The binder covered a patch of its target, a DsrE family protein from the Terrabacteria group, where the largely nonpolar face of a helix lay beside beta strands, with loops and charged side chains around the rim. The starting design was a 72-residue minibinder that met this patch with helices 1 and 3. All structures and binding outcomes here were computed predictions; none was measured experimentally.

Target sequence: MKLLVHSATGPENPTRAALALLVARTAADEGHDVRVFFAGDAVHLVREATATAVNGLGTGNVAEHMAALRGAGVTLHLSGMSSKARGIEGGDGTELCPPAKLIELAAWADTTLTSERMRLSPPPQGLGQASLQPRRRLVSPDRCSLDPA

Starting binder sequence: SAEAREARRTRGEMFDMLEKIAKLFVLAPGSPELRRAKRDFLALLDEQERNPRTAPFAAVLRKIFDEKYASQ

Predicted starting complex, target first:
């Protein structure tokens, strides 16, 4: 399997950050072709001091997973835009990438794992929210029934 | 497109499996809750391994599960 692990979860959620890398590491150990792309707050994980301090409940230590991925020859890609916004520099077995690289990796992959919930289509806007309805308690007027698109 | 809907469904199924294995890690060892969650997770893996699109990923999660729980 050609697997892209697209992680945008950083130190703010240690269990999820570590889980994405545990999956990537395990897939690589099983002989799958794995590529990792860090975006958003996940770019912080390439700092060794940060990675060492990130421990997931049941999902292990990020620094240990990162070392295993590097030892397996897995390329760790970084969003150049996310890294610049957060003061993260590349190097040490990481590659700062333009947005086109993520598109290239997604086209390469048989399947993509994302570390965040997939964004669903927004629910339809109901026209009925514009209609007037009596309020049971007239504490204040408001326009909670009118939702502009 | 049908291809885009199928790819989105596959990513959703993979995310659901990921969520479910993470849930096991917060349950107390030896609890009835963990025993039930393990059984339900393994049944989900058995189903997903019959689907060619998700089978390789389900096998990766089975490896993680076995390394954590198959000590008996």
């Amino acid at each position: 399997m050609k697997l892209l692990v697209h992680s945008a979860t950083g130190p703010e959620n240690p269990t999820r950050a570590a889980l994405a890398l545990l999956v990537a590491r395990t897939a690589a150990d099983e002989g799958h072709d794995v590529r990792v792309f860090f975006a958003g707050d996940a770019v912080h994980l390439v700092r060794e001091a940060t990675a060492t301090a990130v421990n997931g409940l049941g999902t292990g230590n990020v620094a240990e997973h990162m070392a295993a991925l590097r030892g397996a020859g897995v390329t760790l890609h970084l969003s150049g835009m996310s890294s610049k916004a957060r003061g993260i520099e590349g190097g040490d077995g990481t590659e700062l990438c333009p947005p086109a690289k993520l598109i290239e990796l997604a086209a390469w992959a048989d399947t993509t794992l994302t570390s965040e919930r997939m964004r669903l289509s927004p629910p339809p806007q109901g026209l009925g929210q514009a209609s007037l309805q009596p309020r049971r308690r007239l504490v204040s007027p408001d326009r909670c029934s009118l939702d502009p698109a | 497109s049908a291809e885009a809907r199928e790819a989105r469904r596959t990513r959703g199924e993979m995310f659901d499996m990921l969520e479910k294995i993470a849930k096991l890690f917060v349950l107390a060892p030896g609890s009835p809750e963990l025993r039930r969650a393990k059984r339900d997770f393994l049944a989900l893996l058995d189903e997903q391994e019959r689907n060619p699109r998700t089978a390789p990923f389900a096998a990766v999660l089975r490896k993680i599960f076995d390394e954590k729980y198959a000590s008996q």

Each round made one mutation in the parent, meaning the best binder up to that point.

## Round 1: F57L

F57, in binder helix 3, rested against target V23 and L113. The binder with F57L was predicted to underperform the parent, so F57 stayed. Leucine kept only L113, and the binder shifted, with several helix 1 contacts lost. Its shorter reach may have suited this site less well.

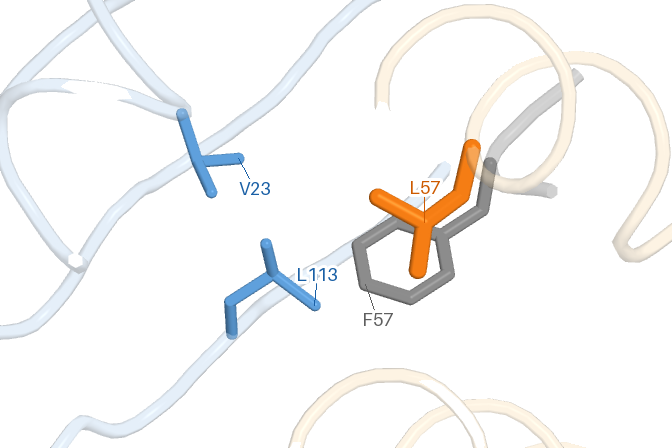
F57L near target V23 and L113, with the parent laid onto the new pose (old side chain gray, new one orange, target residues blue). The close-ups each come from a single predicted structure, whose polar contacts are dashed; the text follows the consensus of the predictions, so the two can differ.

## Round 2: K63M

K63, in binder helix 3, lay against target T26 and E30. After K63M, the predicted affinity was far lower, and the mutation was dropped. The variant could not be placed reliably, so its contacts were unknown. Methionine is long but uncharged, which suggested that a positive charge beside E30 mattered.

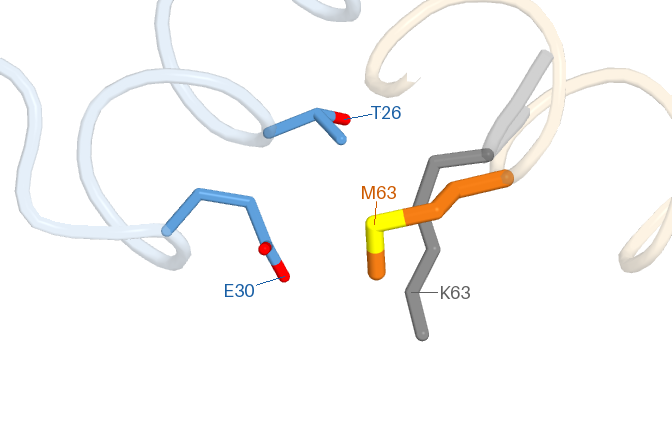
K63M with target T26 and E30.

## Round 3: M14A

M14, in binder helix 1, contacted T111 and L113 on a target strand. The modelled effect of M14A was to strengthen binding, and the variant became the parent. Alanine only grazed those residues, while binder F57 gained target M1, L3 and T111. Trimming methionine may have let that ring settle in, outweighing the loss of contacts from binder R11 to target M118 and binder V26 to target L57.

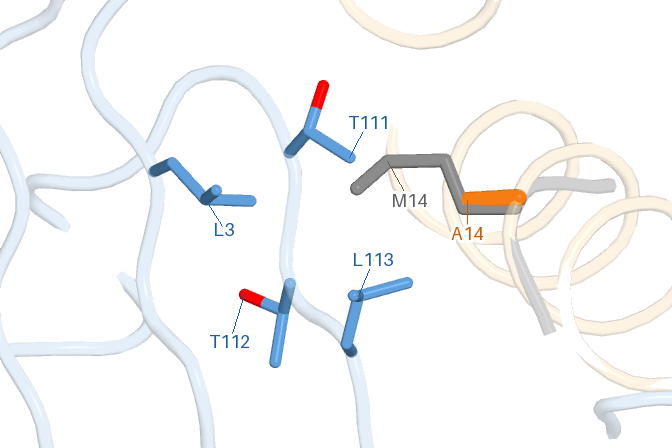
M14A with target L3, T111, T112 and L113.

## Round 4: A28E

A28 sat in a binder loop without lasting target contact. In the model, A28E appeared to leave the binder no better or worse at binding, and it was not kept. Glutamate found no partner either, probably facing solvent.

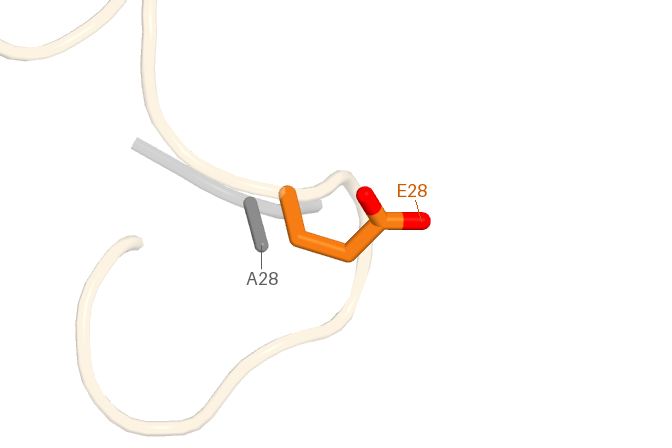
A28E, with no target residue near enough to draw.

## Round 5: R11N

R11, in binder helix 1, touched target T112. Judged against the parent, the R11N variant's predicted hold was neither firmer nor looser, so R11 remained. Asparagine kept that contact and hydrogen-bonded to the T112 backbone, but binder F57 lost target T111. Gain and loss may have cancelled.

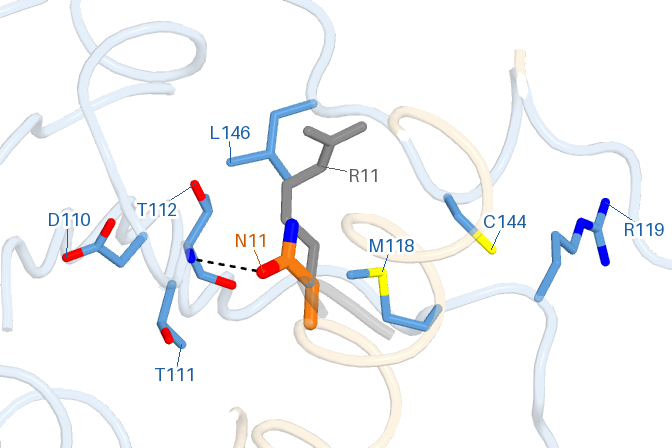
R11N with target D110, T111, T112 and M118.

## Round 6: R8W

In the parent, R8 of helix 1 formed a salt bridge with target D147. Modelling R8W suggested poorer binding, and it was discarded. Tryptophan leaned on target P123 instead. The bulky ring may have fitted awkwardly near the target's tail, though the contacts alone did not establish the cause.

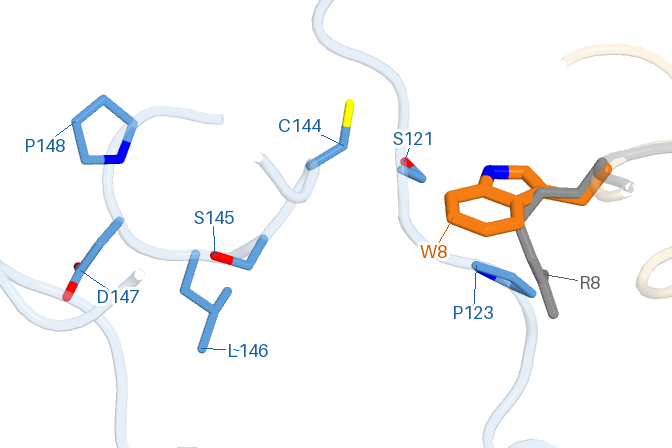
R8W with target P123, D147 and nearby residues.

## Round 7: R8A

The same binder arginine, still paired with target D147, was next cut to alanine. The binder with R8A was predicted to match the parent, which was retained. Alanine made no persistent contact. The salt bridge therefore seemed dispensable, and tryptophan's penalty more likely came from the ring itself.

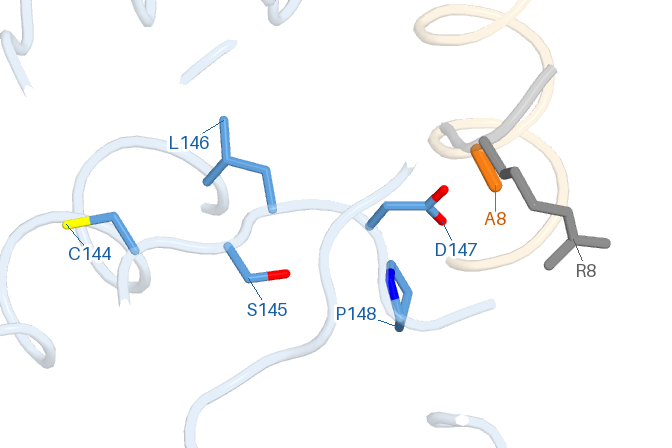
R8A with target C144 through P148.

## Round 8: T10E

T10, in binder helix 1, brushed target D110 and T111. After T10E, the computed affinity was lower, so threonine stayed. Glutamate held no stable contact with the target. Repulsion from the similarly charged D110 was a plausible cause.

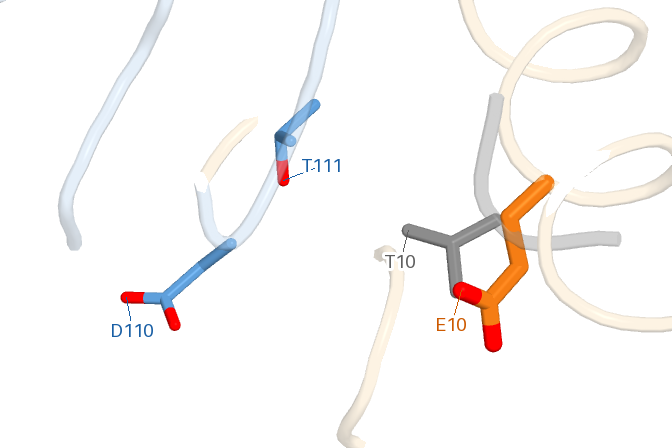
T10E with target D110 and T111.

## Round 9: D16L

D16, in binder helix 1, made a salt bridge with target R117. D16L left predicted binding as it was, and the parent stood. Leucine lost the bridge and put nothing in its place. Exposed ion pairs often contribute little because water competes for both charges, which may have applied here.

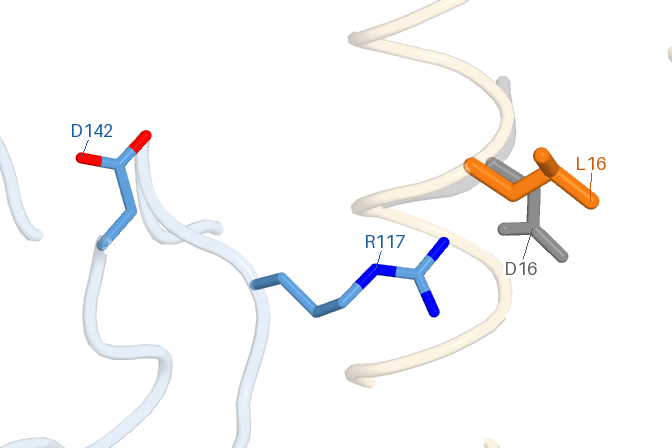
D16L with target R117 and D142.

## Round 10: V60Y

V60, in binder helix 3, sat against T26 and A27 of the target helix. In the model, V60Y appeared to leave the binder far worse at binding, and it was rejected. No dependable bound arrangement emerged. Tyrosine was probably too large for the space between the two helices.

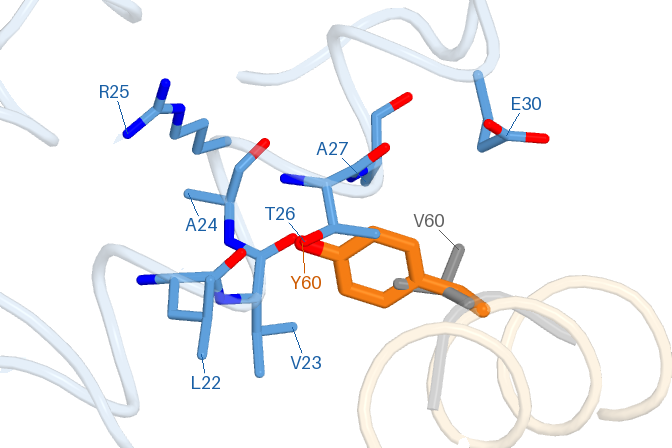
The V60Y variant laid onto the parent's pose, with target L22 through A27 and E30.

## Round 11: F57R

Binder F57 now contacted target M1, L3, V23, T111 and L113. Against the parent, the F57R variant's computed hold was about equally firm, and phenylalanine was kept. Arginine lay along T111 and L113, hydrogen-bonding to T111 and the target backbone at T112. The binder moved: its F15 gained target R16, L19 and A20, while its R11 and F25 lost contacts. A long side chain with a polar tip apparently compensated for the ring as leucine had not.

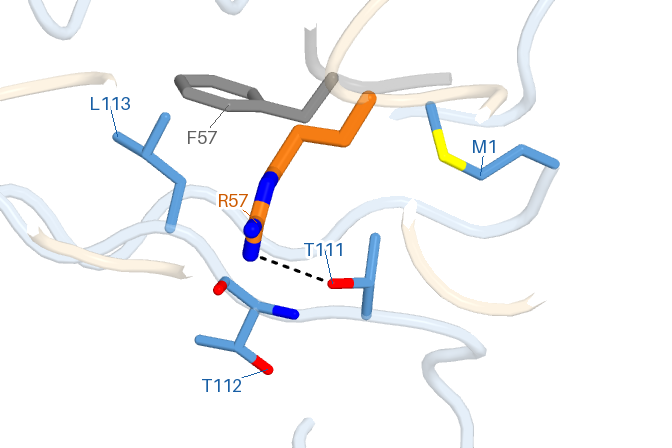
F57R with target M1, T111, T112 and L113, the parent laid onto the new pose.

## Round 12: L18F

L18, in binder helix 1, touched target L19. Modelling L18F suggested better binding, and this variant, still carrying M14A, became the parent. Phenylalanine reached target R16, L19, A20, V23, L113 and S115, and binder F25 also gained target L19. The larger ring likely filled space between the target's helix and strand that leucine had left open.

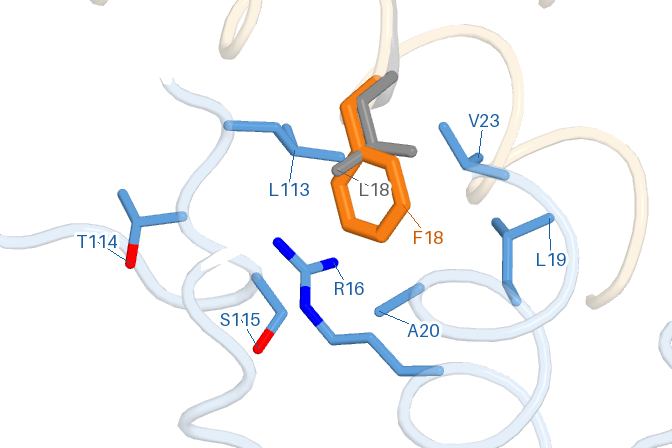
L18F with target R16, L19, A20, V23, L113 and S115.

## Round 13: I64M

I64, in binder helix 3, nestled against target L22, V23 and T26. The binder with I64M was predicted to underperform the parent and was set aside. Methionine touched the same residues, but the binder shifted, rearranging helix 1 contacts and separating its F18 from target V23. Branched, less flexible isoleucine may have seated the binder better.

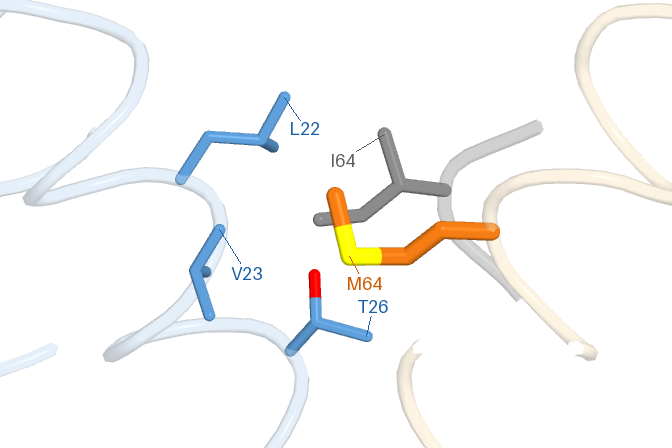
I64M with target L22, V23 and T26.

## Round 14: P56S

P56, in binder helix 3, contacted target M1. After P56S, the expected affinity was about the same, and proline stayed. Serine also contacted M1, suggesting that this edge position did not depend on the proline ring.

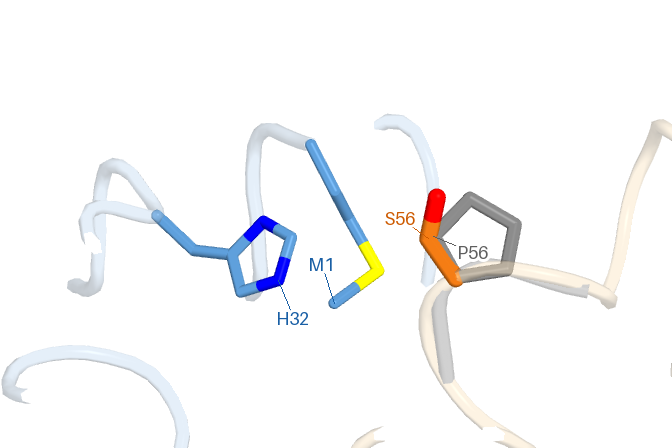
P56S with target M1 and H32.

## Round 15: F25K

F25, in binder helix 1, covered target L19 and the loop residues G58 and T59. F25K left modelled binding essentially unchanged and was not carried forward. Lysine made no lasting contact, but the binder repositioned, with its R11 hydrogen-bonding to the backbone of target T112 and its F15 trading target E116 for R16. These adjustments may have offset the missing ring.

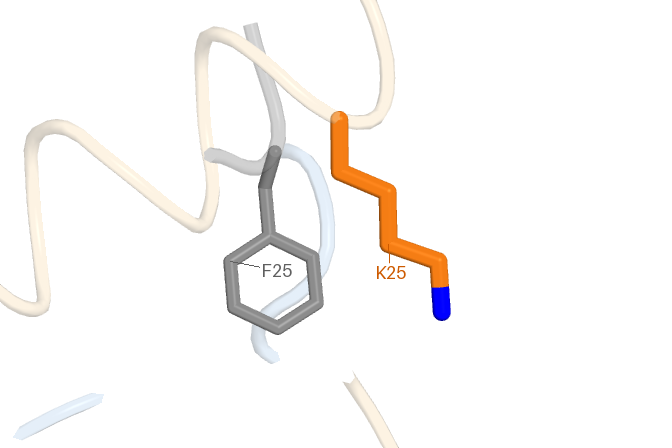
F25K, with the parent laid onto the new pose and no target residue near enough to draw.

## Round 16: K68R

K68, in binder helix 3, only skimmed target G58. In the model, K68R appeared to make the binder neither better nor worse at binding, so the parent stood. Arginine made the same glancing contact, probably too peripheral for a swap of like charges to matter.

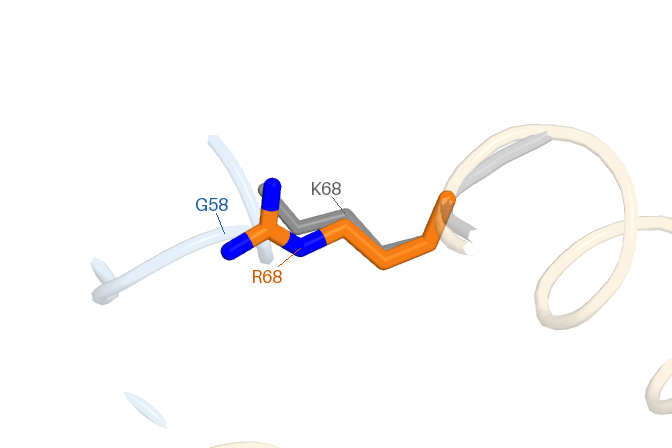
K68R with target G58.

## What the predictions favored

The best design overall carried M14A and L18F and was predicted to bind far better than the start, with a confidently modelled interface.

Final binder sequence: SAEAREARRTRGEAFDMFEKIAKLFVLAPGSPELRRAKRDFLALLDEQERNPRTAPFAAVLRKIFDEKYASQ

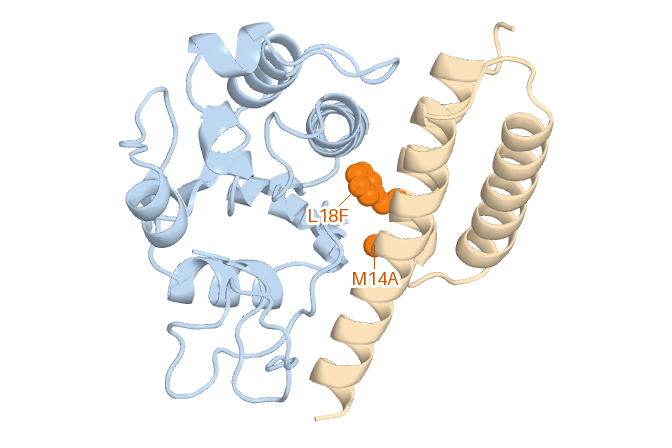
The final complex, with the target pale blue, the binder pale orange and the mutated side chains A14 and F18 as orange spheres.

The predictions favored a nonpolar core fitted to the target's helix and neighboring strands. Aromatic rings at binder positions 18 and 57 each linked target V23 to L113, and a small residue at 14 seemed to leave room for F57. Arginine was a comparable alternative at 57, whereas leucine fell short. Along the target helix, the preferred binder residues were compact V60, branched I64 and positively charged K63, which formed a salt bridge with target E30 in the final model.

Binder F15 lay against target T114, E116 and R117, binder E19 paired with target R16, and binder L61 touched target V23, but none of these positions was mutated. Binder positions 11, 16, 25, 28, 56 and 68 tolerated the substitution tried at each, and position 8 tolerated alanine.

The predictions argued most strongly against a bulky ring at binder position 60 or an uncharged replacement at 63. They also disfavored methionine at 64, tryptophan at 8 and an acidic side chain at 10, beside target D110.